The target is a putative transcriptional regulator from Desulfovibrionaceae.

Target sequence: MTDEQLYKIGEVARLLDVNSSVLRYWETEFPRLTPVRTEGGQRLYTPAHLVLLKEIKRLLYDEKRTIQGARQALEAQFPAQPGSTELTSPPGLHQTDPHRDLLLEITAELRAIRRLLEDE

Starting binder sequence: SFEKELIRKMLKSIRKSLLDAVDLLEEIAEYIMENGVSSFFIMKFFDAYENLKKEVRKYLKEVKEFENQ

Backbone model:
């Protein structure tokens, strides 16, 4: 087991020049991006995550692929390790709207910003 | 002074633009939640939201500096 440097979401955003809200959205669409969580619930990314994130950025922004197209390209370029005893996606697990909670959070933030500006 | 009045007018114009942007982004977020959209559209929305937050922080800093003259 190697000791790997872990990165906070803000550090990843700076390193990749990608907004943290977009990184959070990619988490909902790419299961292999599930971050390690601190005791306080903060997201930590491994160097392996950074490799995947750089490739996702290229596929979505430079090649303009769909999420599904990007998933397929990642599978071809970075195949899942067959020796893993953990299942990445158990059968029968479903999510009806993986980014809805993020959008609701942003809507609440926008309402707070409006109140802040109207107090001026 | 005339300079202070011009700064006040500029800050008022910026505030209005920010409020308009907040209203539009809220409308777009509701549209995304009620309609299927491309991932490209969603990523553009998140970029715009993050940019709006940066501009609001910049505006509030400018207001505080102006009030503390």
């Amino acid at each position: 087991m190697t000791d790997e440097q872990l990165y906070k979401i803000g550090e990843v955003a700076r390193l990749l020049d990608v907004n943290s809200s977009v990184l959070r959205y990619w988490e909902t669409e790419f299961p292999r991006l599930t971050p390690v969580r601190t005791e306080g619930g903060q997201r930590l990314y491994t160097p392996a995550h950074l490799v995947l994130l750089k490739e996702i950025k290229r596929l979505l922004y430079d090649e303009k692929r769909t999420i599904q197209g990007a998933r397929q390209a990642l599978e071809a370029q970075f195949p899942a390790q067959p020796g893993s005893t953990e299942l990445t996606s158990p059968p029968g697990l479903h999510q009806t709207d993986p980014h809805r909670d993020l959008l609701l959070e942003i809507t609440a933030e926008l309402r707070a910003i409006r109140r802040l500006l109207e107090d001026e | 002074s005339f300079e202070k009045e011009l700064i006040r007018k500029m800050l008022k114009s910026i505030r209005k633009s920010l409020l308009d942007a907040v209203d539009l982004l809220e409308e777009i977020a509701e549209y995304i939640m009620e309609n299927g959209v491309s991932s490209f559209f969603i990523m553009k929305f998140f970029d715009a939201y993050e940019n709006l937050k940066k501009e609001v922080r910049k505006y509030l800093k400018e207001v505080k500096e102006f009030e503390n003259q």

Nothing here is measured; every structure and every effect on binding is a computed prediction.

## Mutant 1: Y49F

Y49F against the starting design, the first template: the predicted advantage goes to the template. On the binder's second helix, either ring lies against target I106, E109 and L110, and the mutant adds a salt bridge from binder K53 to E109. The lost hydroxyl may suit the spot beside acidic E109, but the contacts do not explain the drop.

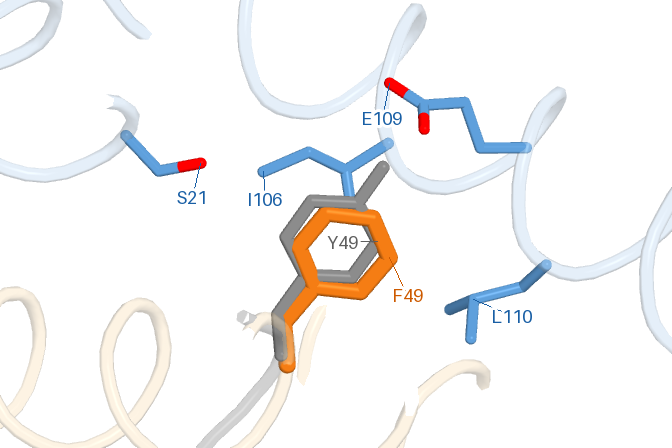
Y49F beside target I106, E109 and L110, with the old side chain gray, the new one orange and target residues blue. In every panel, a dashed line is a polar contact in that particular model; the text goes by what most predictions agree on, which may be fewer bonds.

## Mutant 2: S39K

All told, the S39K mutant is predicted to bind more weakly. Binder S39, early in the second helix, nestles against target Y25 and I67. Lysine keeps I67, reaches T66 and hydrogen-bonds to the backbone of R65, but leaves Y25. The fit of a short side chain against that ring may matter more than the added reach.

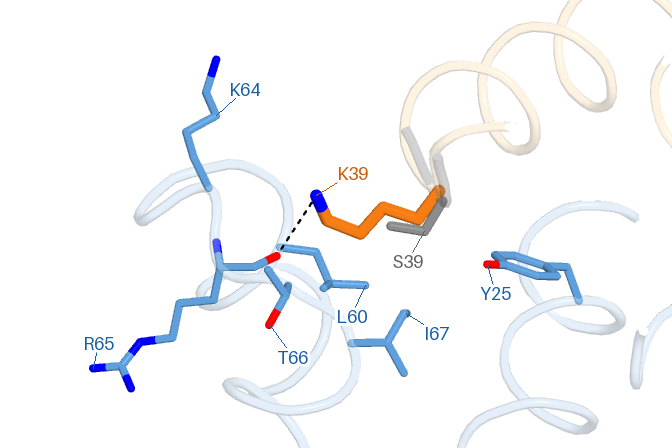
S39K with target Y25, R65, T66 and I67.

## Mutant 3: M33R+L60W

M33R+L60W: essentially no change in predicted binding. Binder M33, late in the first helix, touches target R100, L103 and L104. Arginine keeps the leucines and hydrogen-bonds to T107, but brings its positive charge close to R100, so gain and cost may cancel. On the second helix, binder W60 meets target L116 just as leucine does.

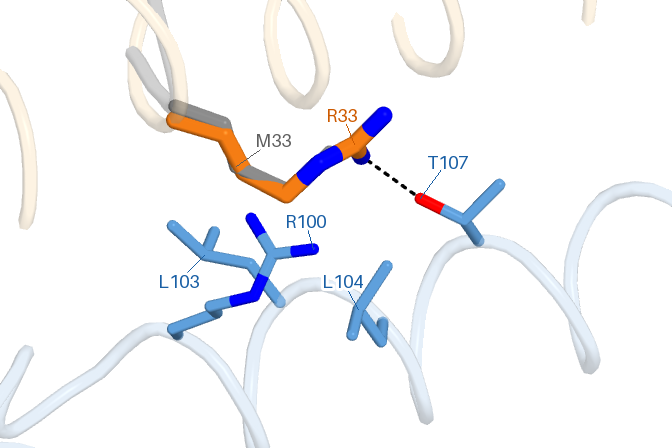
M33R among target R100, L103, L104 and T107.

## Mutant 4: E26L+G36R

Computed against the template, E26L+G36R is positive for binding. Binder E26, on the first helix, forms salt bridges with target R111 and R114. Leucine trades these for close contact with T107, L110 and R111. Exposed salt bridges compete with water, so covering nonpolar surface may be worth more here. Binder position 36, in the loop, has no lasting hold on the target as glycine or arginine. The contacts point toward L26, but neither replacement is tested alone. Both enter the template.

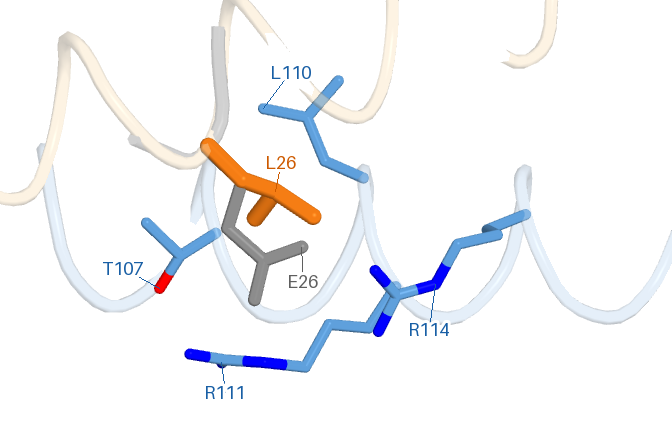
E26L facing target T107, L110, R111 and R114.

## Mutant 5: S39G

S39G versus the new template: the template has the predicted advantage. Without a side chain, binder position 39 only grazes target Y25 and I67. Contacts gained elsewhere, binder I42 with target H99 and binder K53 with target E109, do not make up for it. As with lysine, the fit against Y25 is lost, and glycine may also loosen the helix.

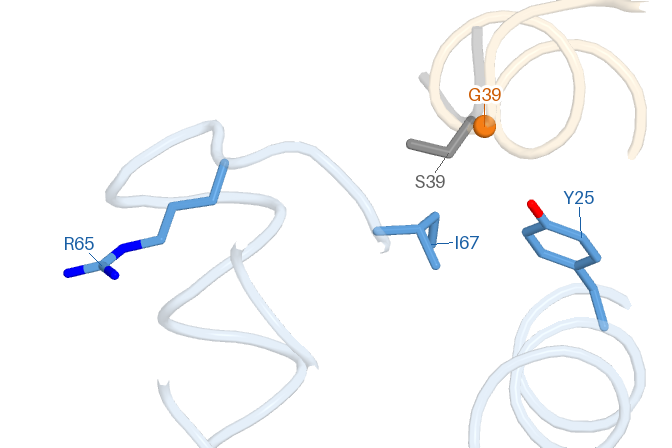
S39G near target Y25, R65 and I67.

## Mutant 6: Y59W

Overall, the Y59W mutant is expected to bind about as well as the template. Binder Y59, late in the second helix, rests against target L117. Tryptophan does too and extends to E120, while binder R15 gains contact with L117 and a hydrogen bond to the E120 backbone. Extra contact at the target's tip, which may be mobile, seems to count for little.

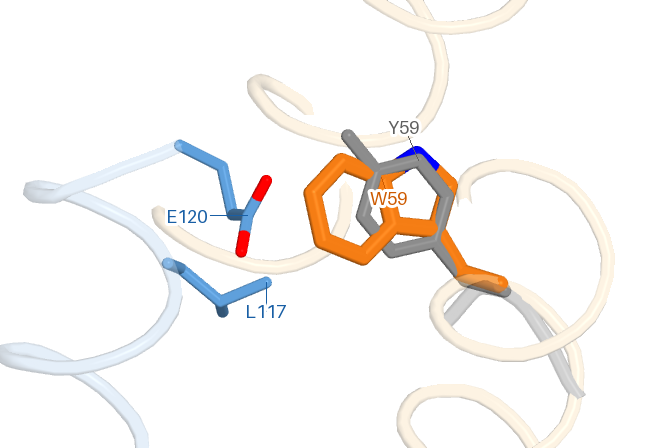
Y59W beside target L117 and E120.

## Mutant 7: D47A

D47A: a much worse binder, by prediction. Binder D47, midway along the second helix, hydrogen-bonds to N19 in a target loop. Alanine has no polar side-chain atoms to accept that bond and hardly reaches N19. With no other contact changing, this hydrogen bond is probably an important anchor.

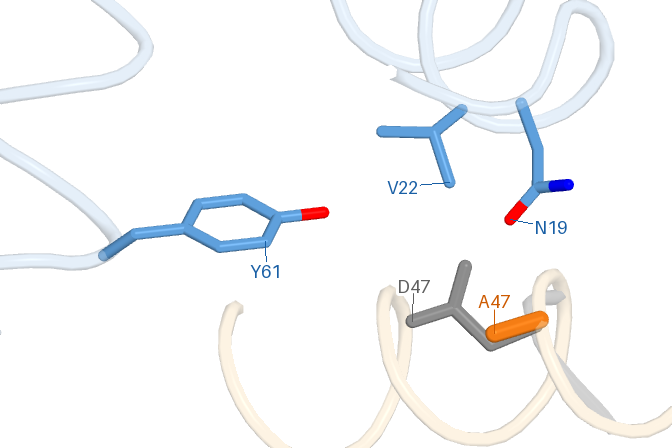
D47A with target N19, V22 and Y61.

## Mutant 8: K53Y

In the computed comparison, K53Y is flat for binding. Binder K53, on the second helix, only skims target E109 and I113, and tyrosine skims just I113. Elsewhere, the binder's F46 backbone gains a hydrogen bond to target S21, and binder E50 gains one to the target's S20 backbone. Binder S39 and E50 lose their packing against target Y25 and S21, respectively. These shifts may balance out.

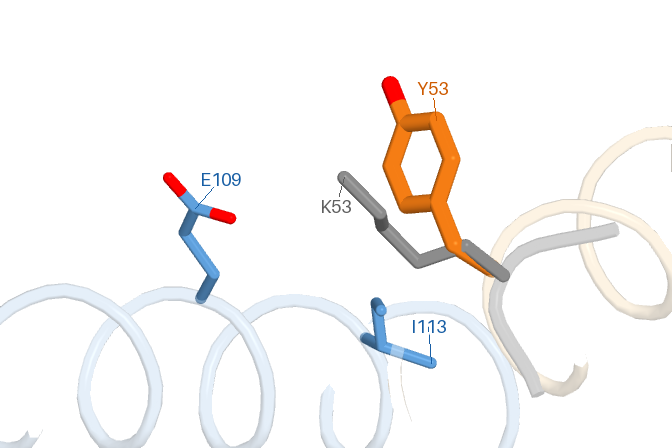
K53Y near target E109 and I113.

## Mutant 9: L19V

L19V against the template: a predicted tie. Binder L19, on the first helix, lies across target R114 and L117, and the shorter valine reaches only L117. Binder D23 settles against R114, perhaps compensating, while binder R15 loses its hydrogen bond to the L117 backbone. A smaller nonpolar side chain appears sufficient here.

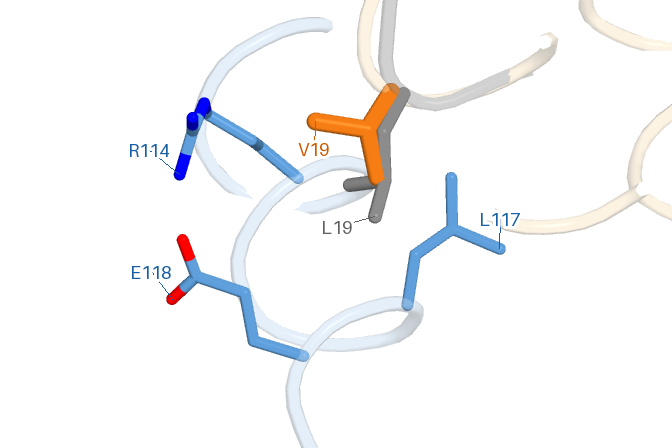
L19V with target R114, L117 and E118.

## Mutant 10: L19Y+F45Y

On balance, the L19Y+F45Y mutant is predicted to bind much like the template. Binder Y19 keeps target R114 and L117 and adds a hydrogen bond to E118. On the second helix, binder F45 touches target L103 and I106, whereas tyrosine keeps only L103. Binder R15 and I42 gain contact with target L117 and H99, respectively, while binder L18 and V56 leave L117, and binder E67 moves away from target E120. The replacements may offset each other, or both may be neutral.

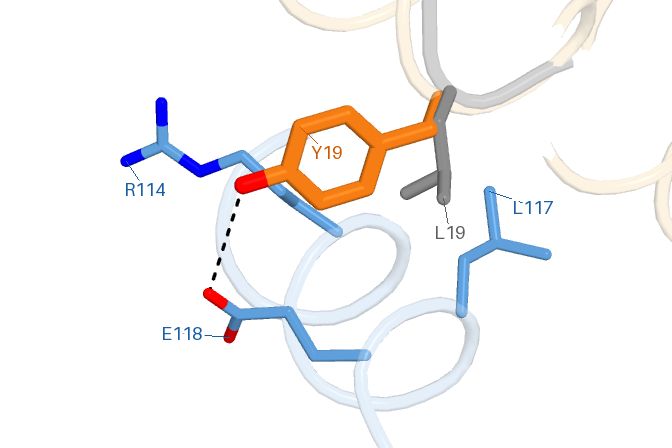
L19Y alongside target R114, L117 and E118.

## Mutant 11: F45R

F45R: a far weaker binder in the model. The ring of binder F45 covers target L103 and I106, while arginine keeps no stable contact with the target. These nonpolar side chains offer a charge no partner, and the large drop suggests that covering this patch is central to the interface.

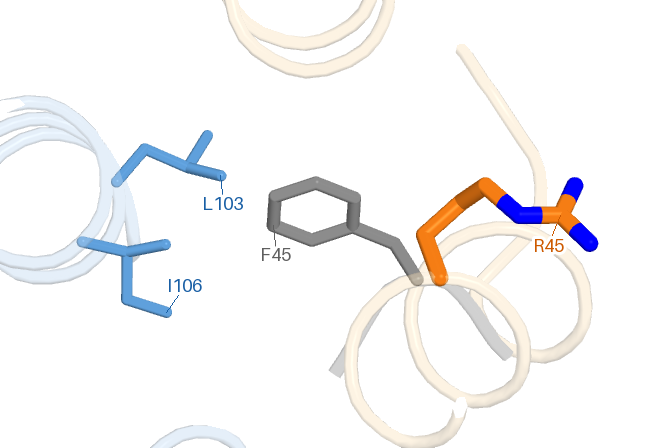
F45R by target L103 and I106.

## Mutant 12: M43W+F45Y

The computed outcome for M43W+F45Y is strongly negative for binding. Binder M43, on the second helix, fits among target V22, Y25, W26, L60 and Y61. Tryptophan loses Y25 and W26, and binder Y45 again loses target I106. Binder S39 also leaves Y25, though binder I42 gains target H99. Since F45Y is tolerated alongside L19Y, the likelier cause is a rigid indole in a pocket suited to flexible methionine, but M43W is not tested alone.

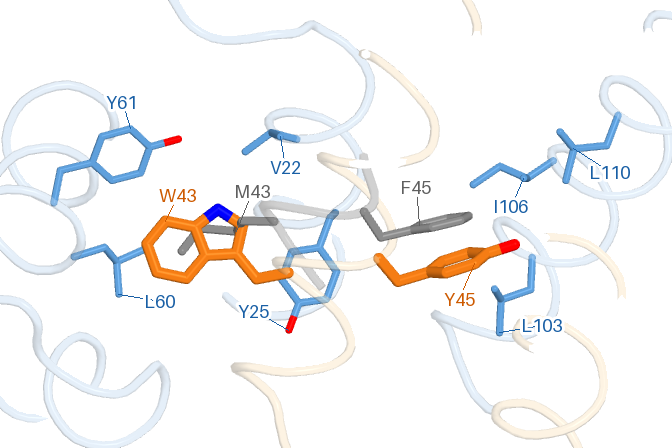
M43W+F45Y with target V22, Y25, L60, Y61, L103 and I106.

## Mutant 13: S39G+E67R

S39G+E67R versus the template: the prediction favors the template. Binder G39 again sits only loosely by target Y25 and I67. Near the binder's C-terminus, E67R turns a like-charge approach to target E120 into a salt bridge, and binder R15 gains a hydrogen bond to the target's E118 backbone. The outcome resembles S39G alone, so the better charge pairing does not rescue it.

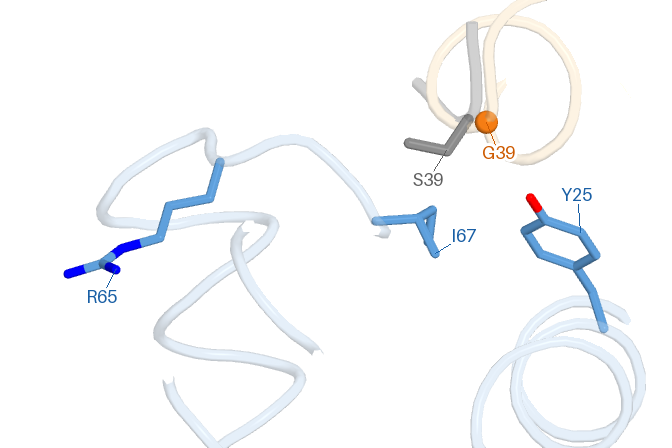
S39G next to target Y25, R65 and I67.

## Mutant 14: V63A

All told, the V63A mutant is modelled as binding about the same. Binder V63, toward the end of the second helix, just brushes target E120, and alanine falls short of it. Binder E67 also stops sitting near that like charge. This edge of the interface seems to contribute little.

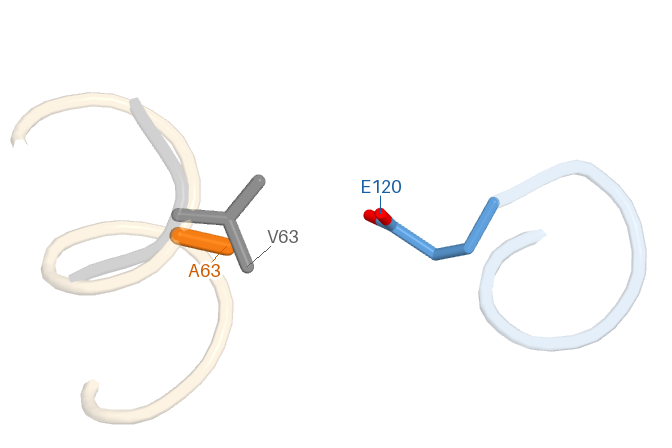
V63A near target E120.

## Mutant 15: Y49F+E67R

Y49F+E67R: no real change in expected binding. In this template, binder Y49 hydrogen-bonds to target E109. Phenylalanine gives up that bond but stays against I106, E109 and L110, while binder K53 and R67 form salt bridges with target E109 and E120, respectively. R67 might offset the cost seen for Y49F alone, but the template has changed since then, so this is uncertain.

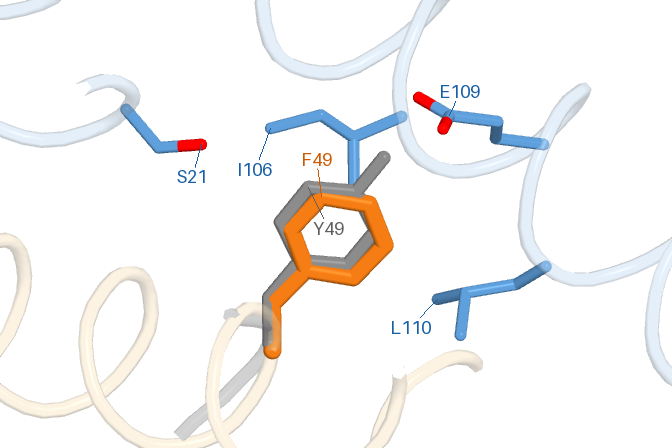
Y49F among target I106, E109 and L110.

## Mutant 16: F46L

Set against the template, F46L is computed to be positive for binding. Binder F46, on the second helix, sits between two target surfaces, with S21, V22 and Y25 on one side and L102, L103 and I106 on the other. Leucine touches only the first group, so the contacts alone do not explain the gain. A smaller nonpolar side chain may relieve crowding at this junction. F46L joins the template.

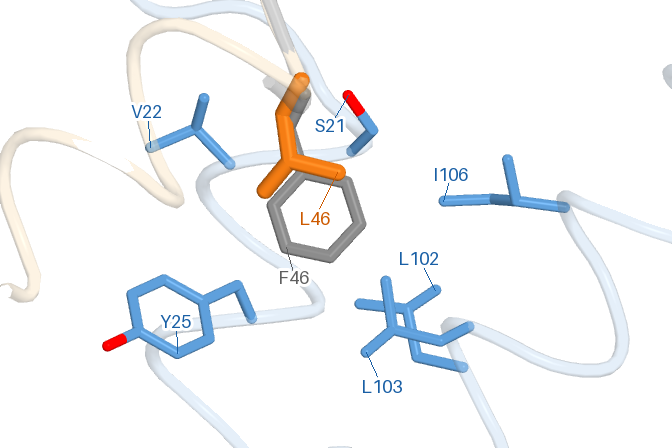
F46L between target S21, V22 and Y25 and target L102, L103 and I106.

## Mutant 17: V22Q

V22Q against the updated template: a tie in predicted binding. Binder V22, on the first helix, meets target L110 and R114. Glutamine keeps both and adds a hydrogen bond to the L110 backbone. The cost of drawing a polar amide out of water may cancel that bond's benefit.

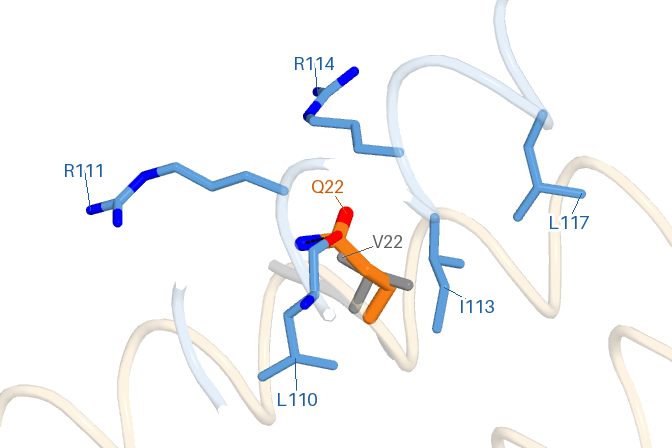
V22Q beside target L110 and R114.

## Mutant 18: K12E+K58A

Overall, the K12E+K58A mutant is predicted to bind about as strongly as the template. Binder positions 12, on the first helix, and 58, on the second, have no persistent contact with the target before or after. That probably explains why making the binder more negative here has so little effect.

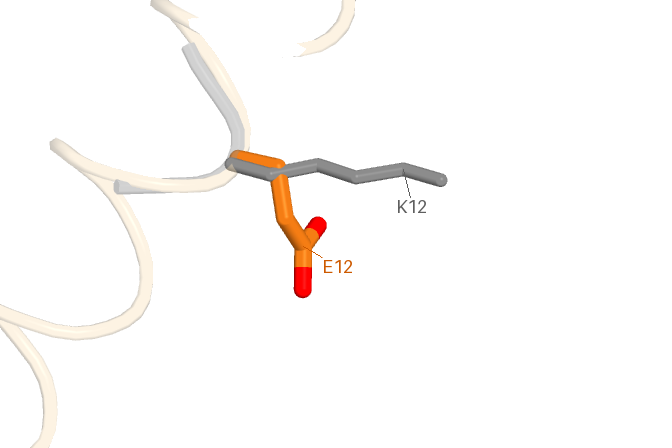
K12E, with no target residue close enough to be drawn.

## What the target wants from a binder

The best design is mutant 16, carrying E26L+G36R+F46L. It is predicted to bind far better than the starting design, and its interface is modelled with confidence.

Final binder sequence: SFEKELIRKMLKSIRKSLLDAVDLLLEIAEYIMENRVSSFFIMKFLDAYENLKKEVRKYLKEVKEFENQ

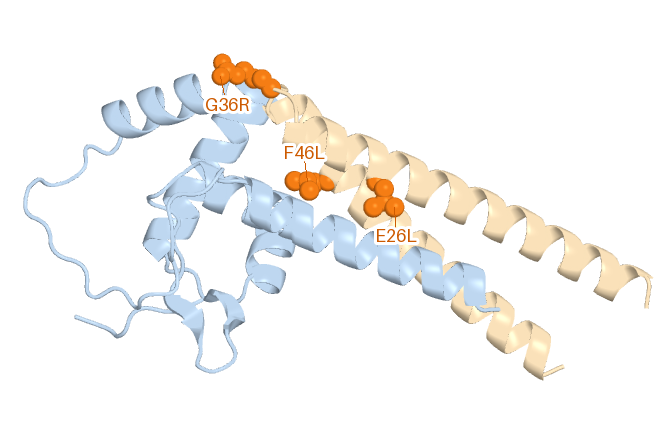
The whole final complex, with the target pale blue, the binder pale orange and side chains that differ from the start as orange spheres.

The predictions favor a binder whose second helix engages two target surfaces. On one, binder D47 hydrogen-bonds to target N19, small S39 fits against target Y25 and I67, and flexible M43 fills the pocket around target Y25 and W26. On the other, binder F45 covers target L103 and I106, and Y49 lies by target E109 and L110. Between them, at binder position 46, leucine is preferred to phenylalanine. On the first helix, nonpolar L26 against target T107, L110 and R111 is favored, although it is only tested together with R36.

The predictions argue most strongly against alanine at binder position 47, arginine at 45 and probably tryptophan at 43, and also against glycine or lysine at 39. Phenylalanine at 49 brings no benefit. Binder positions 12, 19, 22, 33, 53, 58, 59, 60 and 63 tolerate the replacements tried, and added hydrogen bonds or salt bridges toward the target's C-terminal end yield no clear predicted gain.